Side-chain substitutions in a nanobody directed at the molybdopterin synthase catalytic subunit

The site on this Bacteroidota protein posed a problem of mixed chemistry. Its helices, strands and loops placed nonpolar and aromatic side chains among glutamates and lysines, so a binder had to cover the former while leaving the charges paired or solvated. The binder was a 112-residue nanobody (VHH). All structures and changes in binding were computational predictions, and none was checked by measurement.

Target sequence: MEGNKHLMQGPIPAAFIAEQIGRHSDKLNIGAHAFFLGQVRSDCVEGKTVTAIEYSAYEEMILPVVKTLKEDLFNRFSDLVCLHIWHSIGVVKAGEASLLVIISTGHRKEAFQALEACVELIKEKLPVWKKELFSDGTARWI

Starting nanobody sequence: EVQLVESGGGLVQAGGSLRLSCVASGITLKNKMQAWYRQPPGNERDWVATIVYEYTKYADSVKGRFTVSRDNAKNTLYLQMNSLEPEDTATYYCWDKYSEIWGQGTLVTVSS

In silico complex, binder last:
Amino acid sequence: MEGNKHLMQGPIPAAFIAEQIGRHSDKLNIGAHAFFLGQVRSDCVEGKTVTAIEYSAYEEMILPVVKTLKEDLFNRFSDLVCLHIWHSIGVVKAGEASLLVIISTGHRKEAFQALEACVELIKEKLPVWKKELFSDGTARWI
Amino acid sequence: EVQLVESGGGLVQAGGSLRLSCVASGITLKNKMQAWYRQPPGNERDWVATIVYEYTKYADSVKGRFTVSRDNAKNTLYLQMNSLEPEDTATYYCWDKYSEIWGQGTLVTVSS
């Protein structure tokens, strides 16, 4: 089975985040972790409230795009030790998490810098698309 | 200000070809993710094609007939549409993932 390890069906649970923190405790060359958690907002647009976002991914494109993105960041940041990305697919309700990025570095300076760079690259290039679902049953591509 | 402006739509006979353009200003398209969507009259907007880096993907309904490409020097996204069918009649929109901006659309009408 060639499941995509960067995609998660449904929201990213808080317990999953805690588990990932625990998995890095054995890496003695890490001095900092930085986390980005993307959450679905309940925006109000013209009297309609966003209740969820439905995420889709071009799955066969995810692996090569993430590989290229990681190579770029590891080349740019010599202090970078670990980089993990998970994105939701399917329906994620307002208030639930849809994106988790973990950056681990030897020291804190590059953790902040690499996290910002990583999130910007994901926003620009990760082959995921979304449809807003509204309280009145209508939907909008974004 | 970010803008995407589509052009190249028009009336064409079935079996014909058109090339749509989407010129970007305020953002750079190079190596980023863009897509073409279309909205047939009275219907929802449907995905057509996506490009990121060198990678492309197409909806099954257009695979083999449409080609998405990008000219980085002109900061322009293209959709080459061949072997057009009446079912391809729609307003075509370009979209940029980073800015989440849509173009205003260009109408393609395919007559039988």

Residues were numbered sequentially along each chain, without an antibody numbering scheme. Substituted positions always belonged to the binder. Each design was built from and compared with the template, meaning the best design up to that point, which was initially the starting nanobody.

1. Substitution of T to K at position 50, in CDR2, was expected to reduce affinity greatly. The threonine had rested against the target's Y58 and formed a hydrogen bond with it. The variant could not be placed reliably on the target, but a long, charged side chain plausibly fitted poorly beside this aromatic ring. The template was retained.

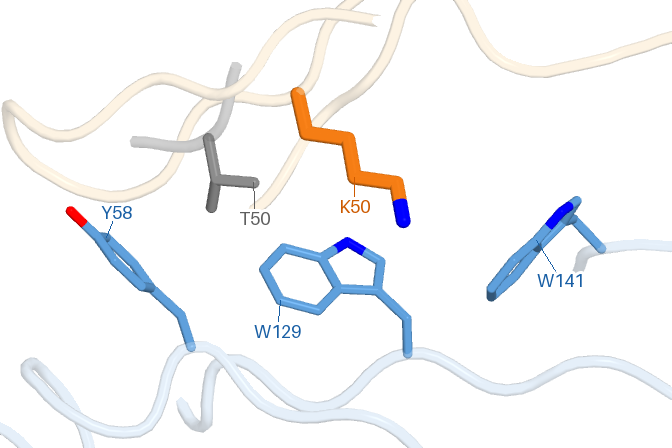
T to K at position 50 near target Y58, W129 and W141, with the old side chain gray, the new one orange and target residues blue, as in all close-ups. Throughout, dashed lines are the polar contacts of just the one model drawn; the description keeps to bonds found in a majority of the models.

2. With W to F at position 95, in CDR3, the modelled interaction became weaker, and the substitution was dropped. The tryptophan had lain against the target's I142. The smaller phenyl ring may have covered less of that residue, although no dependable model of the complex was obtained.

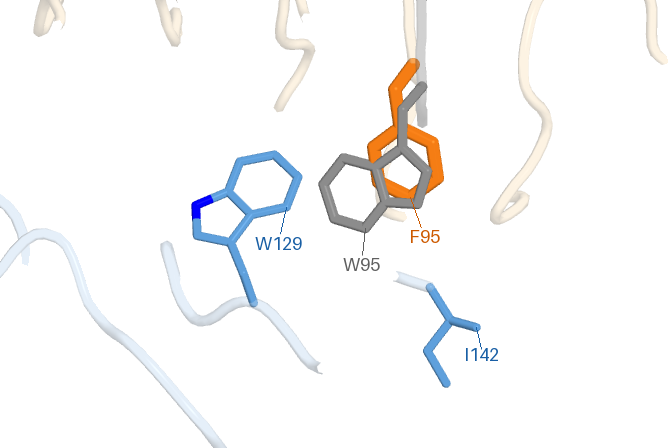
W to F at position 95, with target W129 and I142.

3. Changing M to W at position 33, in CDR1, made the modelled interaction much weaker. The methionine had touched target Y58, K125 and P127, while its backbone was hydrogen-bonded to that of target E124. The variant's orientation was uncertain; a rigid indole may have been too bulky for a space that suited a flexible chain. Methionine was kept.

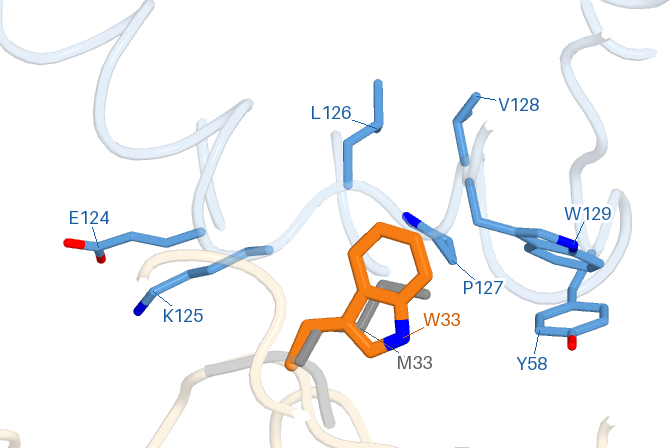
M to W at position 33, with target Y58 and E124 through W129.

4. Two substitutions, K to V at position 57 in CDR2 and E to D at position 100 in CDR3, were together expected to reduce affinity. K57 had formed a salt bridge with target E60 and also touched Y58 and M61, while binder E100 had paired with target K130. Both replacements shortened the side chain and might have limited its reach. With no reliable complex and two simultaneous changes, the cause was unresolved. Neither was adopted.

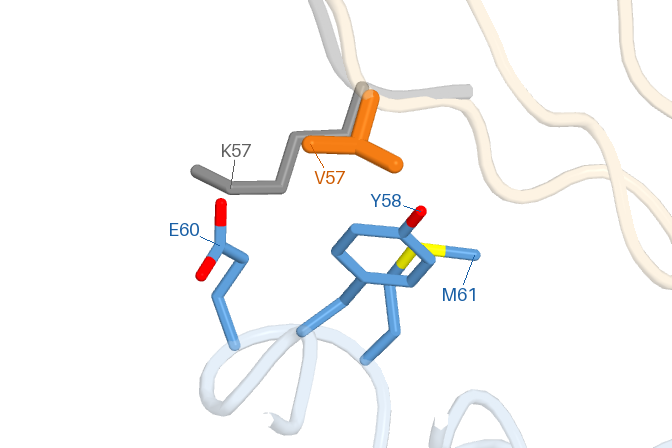
K to V at position 57, with target Y58, E60 and M61.

5. The modelled interaction weakened with E to Y at position 100. A neutral tyrosine could not reproduce the salt bridge to target K130, which suggested that the charge was useful, although the variant's own contacts could not be established. Glutamate remained in place.

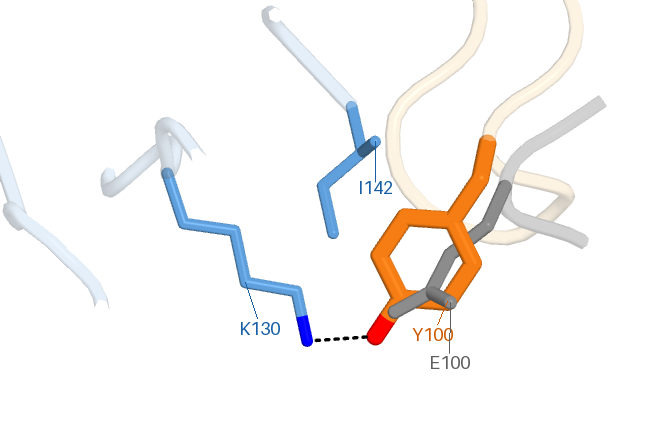
E to Y at position 100, with target K130 and I142.

6. For M to I at position 33, a large reduction in affinity was expected. Isoleucine was similar in size and also nonpolar, yet gave no trustworthy binding geometry. Taken with design 3, this suggested that methionine's slender, unbranched shape mattered for fitting among target Y58, K125 and P127. The template was unchanged.

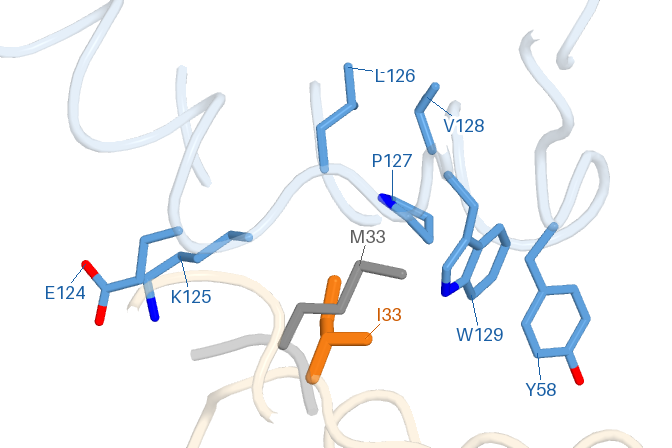
M to I at position 33, with target Y58 and E124 through W129.

7. Combining Y to W at position 53 with Y to F at position 55, both in CDR2, weakened the modelled interaction. Y53 had contacted target V65, T68 and K125, and Y55 had lain over target P64 and V65. Both positions stayed aromatic, but one ring grew and both hydroxyls were removed. The variant's placement was doubtful and the two effects were inseparable. Both tyrosines were kept.

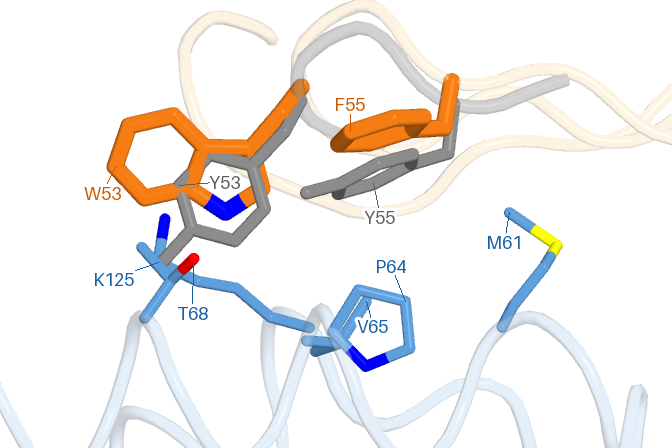
Y to W at position 53 and Y to F at position 55, laid onto the earlier design's pose, with target M61, P64, V65, T68 and K125.

8. Together, T to V at position 50 and K to Y at position 57 were expected to enhance affinity greatly. Position 50 exchanged its hydrogen bond and contact with target Y58 for contact with W129. Position 57 lost its salt bridge and its contact with Y58, but stayed against target E60 and M61. Elsewhere, binder Y37 gained a hydrogen bond to target W129 and binder W47 reached M61, while binder K97 gained contact with target K125 and lost a hydrogen bond to the I122 backbone. Better nonpolar burial around M61 and W129 probably outweighed the lost polar bonds, though neither substitution could be credited alone. This design became the template.

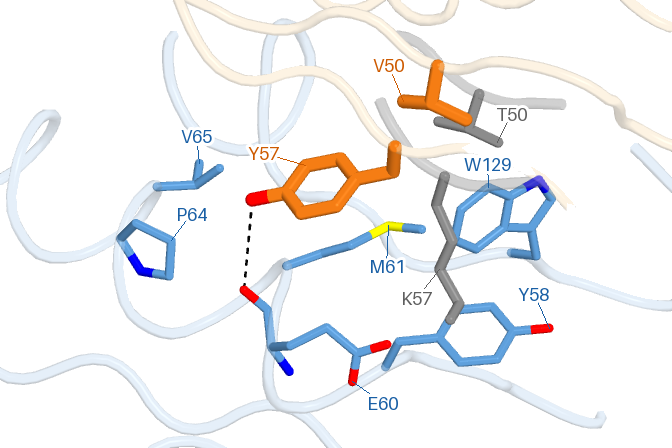
K to Y at position 57 and T to V at position 50, with target Y58, E60, M61, P64, V65 and W129.

9. Substitution of Y to H at position 98, in CDR3, left the modelled interaction essentially unchanged. The tyrosine had been hydrogen-bonded to target E120 and had touched K123 and E124. Histidine kept only the E124 contact, while binder W47 gained contact with target W129. The bond to E120 therefore seemed dispensable, but with no clear gain the template stood.

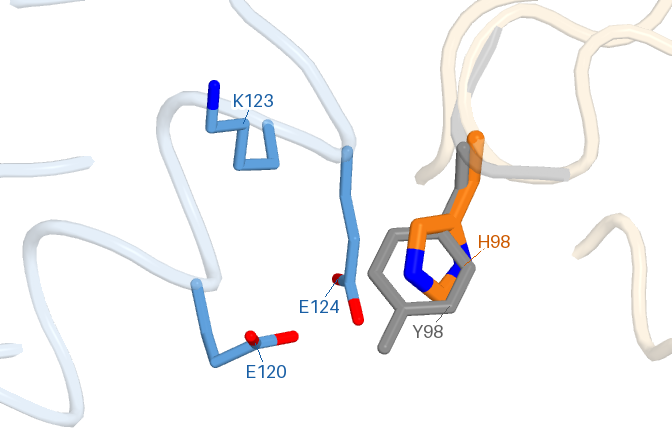
Y to H at position 98, with target E120, K123 and E124.

10. Affinity was expected to fall with Y to I at position 57. The tyrosine had contacted target E60 and M61, whereas isoleucine touched Y58 and M61. Binder V52 gained contact with M61, and binder W47 lost it. A flat ring apparently organized this patch better than a branched aliphatic chain, and isoleucine was not adopted.

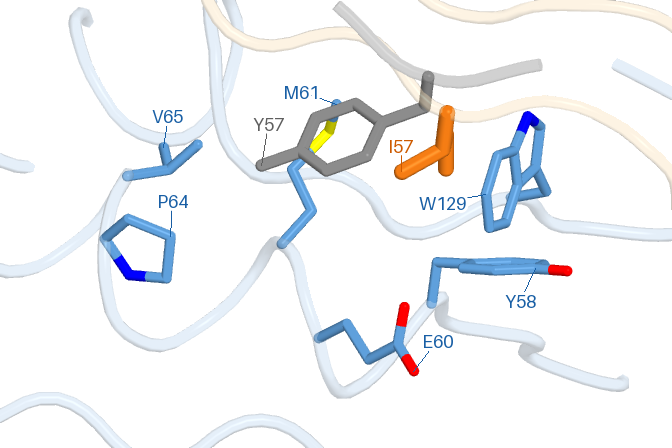
Y to I at position 57, with target Y58, E60, M61, P64, V65 and W129.

11. The modelled interaction became stronger with Y to F at position 57. Phenylalanine remained against target M61 and no longer touched E60. The ring thus seemed to be the useful part, and removing the hydroxyl may have spared the cost of desolvating a polar group that made no hydrogen bond to the target. This design became the template, carrying V50 and F57.

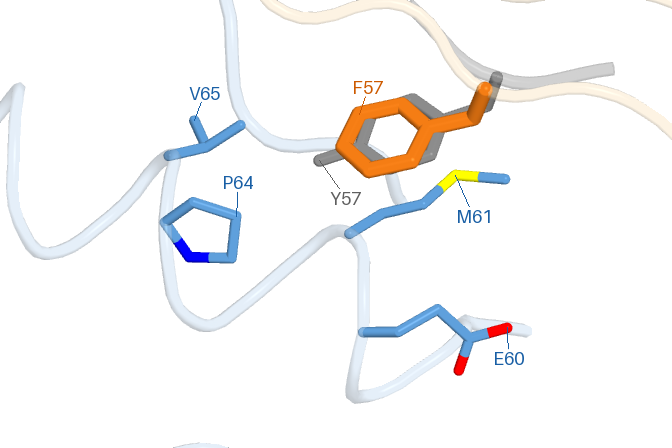
Y to F at position 57, with target E60, M61, P64 and V65.

12. Changing Y to I at position 98 was expected to reduce affinity. In the current template, the tyrosine lay against target K123 and E124 without the hydrogen bond to E120. Isoleucine touched the same residues, so the contacts did not explain the loss. Tyrosine was retained.

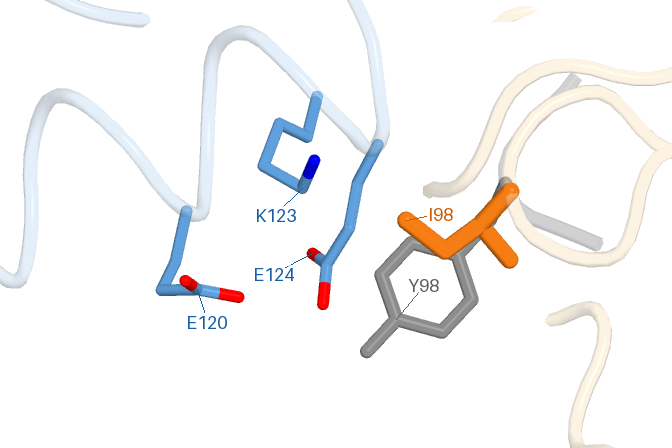
Y to I at position 98, with target E120, K123 and E124.

13. The pairing of Y to G at position 55 with Y to R at position 98 gave a weaker modelled interaction. Y55 had covered target P64 and now also formed a hydrogen bond with T68, whereas glycine made no persistent contact. Arginine stayed against target K123 and E124 and added a salt bridge to E120. That new charge pair may have been insufficient to offset the missing ring, but the effects were not separated. Both substitutions were discarded.

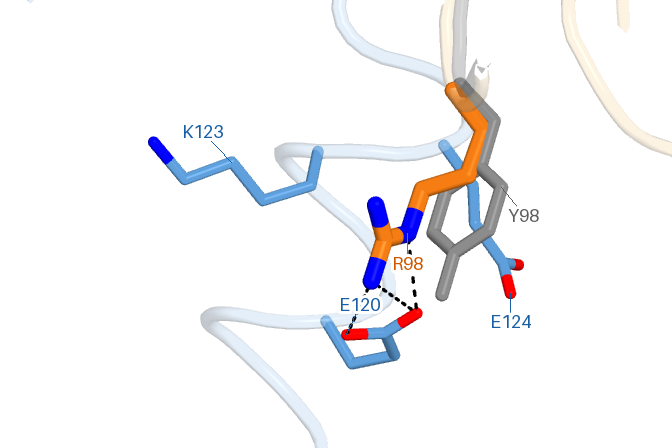
Y to R at position 98, with target E120, K123 and E124.

14. On its own, Y to V at position 55 made the modelled interaction much weaker. Valine had no lasting contact with the target, giving up both the P64 contact and the hydrogen bond to T68. The position appeared to need tyrosine's reach and possibly its hydroxyl, consistent with designs 7 and 13. The template was kept.

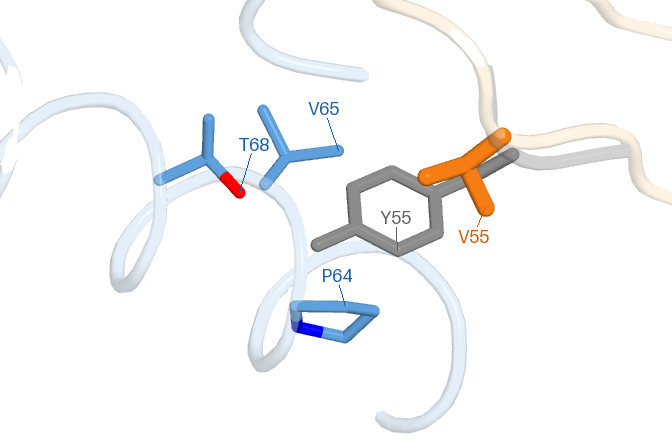
Y to V at position 55, with target P64, V65 and T68.

15. Little or no change in affinity was expected from Y to L at position 98, and it was not carried forward. Leucine, like tyrosine, rested against target K123 and E124. Since leucine and histidine were tolerated and isoleucine was not, branching next to the backbone may have been the liability, with an aromatic ring being optional.

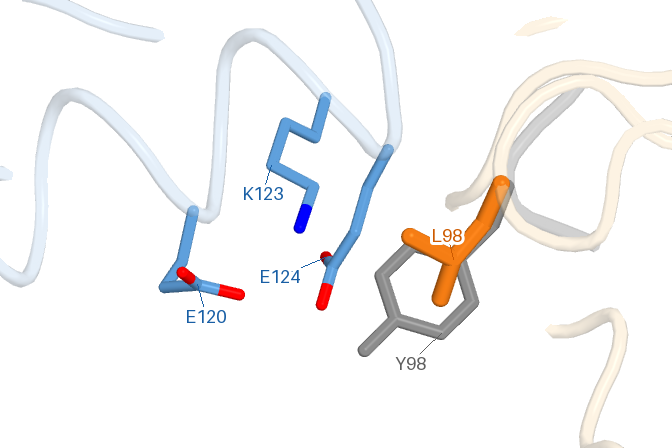
Y to L at position 98, with target E120, K123 and E124.

16. Substitution of N to T at position 31, in CDR1, was expected to enhance affinity. The asparagine had engaged target K125 through a backbone hydrogen bond. Threonine preserved that bond and added another to the same lysine, probably because its short side chain held a hydroxyl at a suitable distance. This design became the template, carrying T31, V50 and F57.

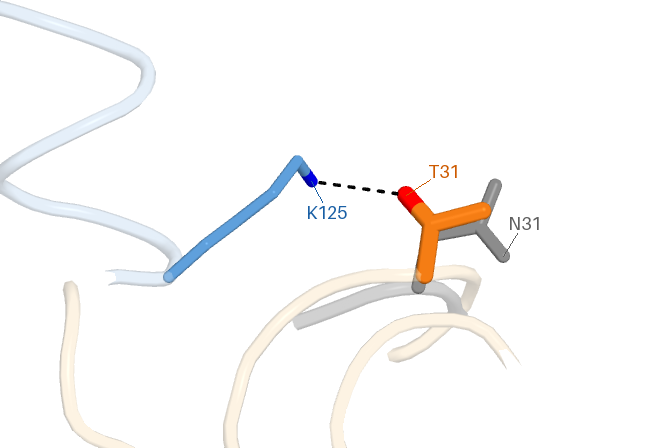
N to T at position 31, with target K125.

17. With V to T at position 50, the modelled interaction weakened. Valine had sat against target W129, which threonine only grazed, and binder W47 lost its hydrogen bond and contact with target Y58. Because the two side chains were nearly the same shape, the result pointed to a preference for a nonpolar group, in agreement with design 1. It also isolated a benefit of valine in this background, and valine was kept.

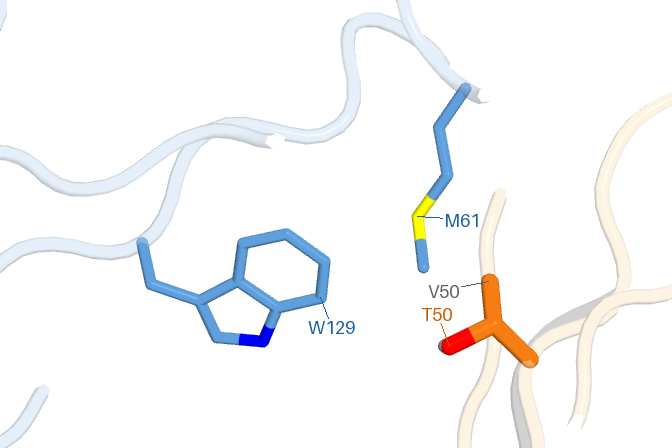
V to T at position 50, with target M61 and W129.

18. A large loss of affinity was expected for V to P at position 52, in CDR2. Valine had spanned target V65 and K125, whereas proline touched only V65, and binder T31 also lost a hydrogen bond to K125. Proline's constrained backbone may have disturbed how both loops met this lysine. The substitution was not adopted.

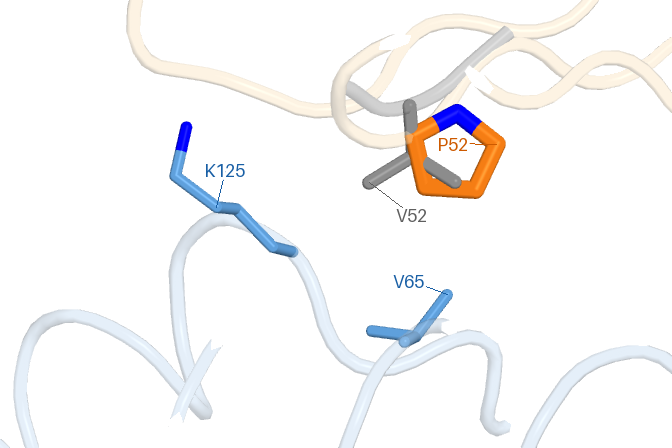
V to P at position 52, with target V65 and K125.

The best design overall was design 16, which was expected to bind much more strongly than the starting nanobody and had a confidently modelled interface. It differed from the start by N to T at position 31, T to V at position 50 and K to F at position 57.

Final nanobody sequence: EVQLVESGGGLVQAGGSLRLSCVASGITLKTKMQAWYRQPPGNERDWVAVIVYEYTFYADSVKGRFTVSRDNAKNTLYLQMNSLEPEDTATYYCWDKYSEIWGQGTLVTVSS

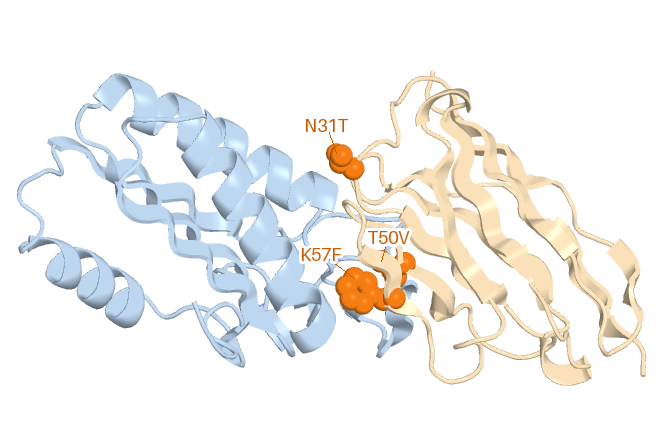
The whole final complex, with the target pale blue, the binder pale orange and the side chains that differ from the start as orange spheres.

For this target, the predictions favored nonpolar coverage of M61 and W129, provided by a phenyl ring at binder position 57 and a small hydrophobic side chain at position 50. The framework residues W47 and Y37 supported this patch in the model, with hydrogen bonds to target Y58 and W129, respectively. Around target K125, the preferred binder residues were a hydrogen-bonding threonine at position 31, a flexible methionine at 33 and valine at 52. Tyrosine at 55 suited target P64, V65 and T68, alongside binder Y53. Tryptophan was preferred at 95, and glutamate at 100 opposite target K130, while position 98 accepted tyrosine, histidine or leucine.

The predictions argued against polar or charged side chains at position 50, bulky or branched ones at 33, proline at 52, small residues at 55, and isoleucine at 57 or 98. A salt bridge to target E60 was not required, and overall the models favored close-fitting nonpolar side chains around M61 and W129, with polar partners for K125, T68 and K130.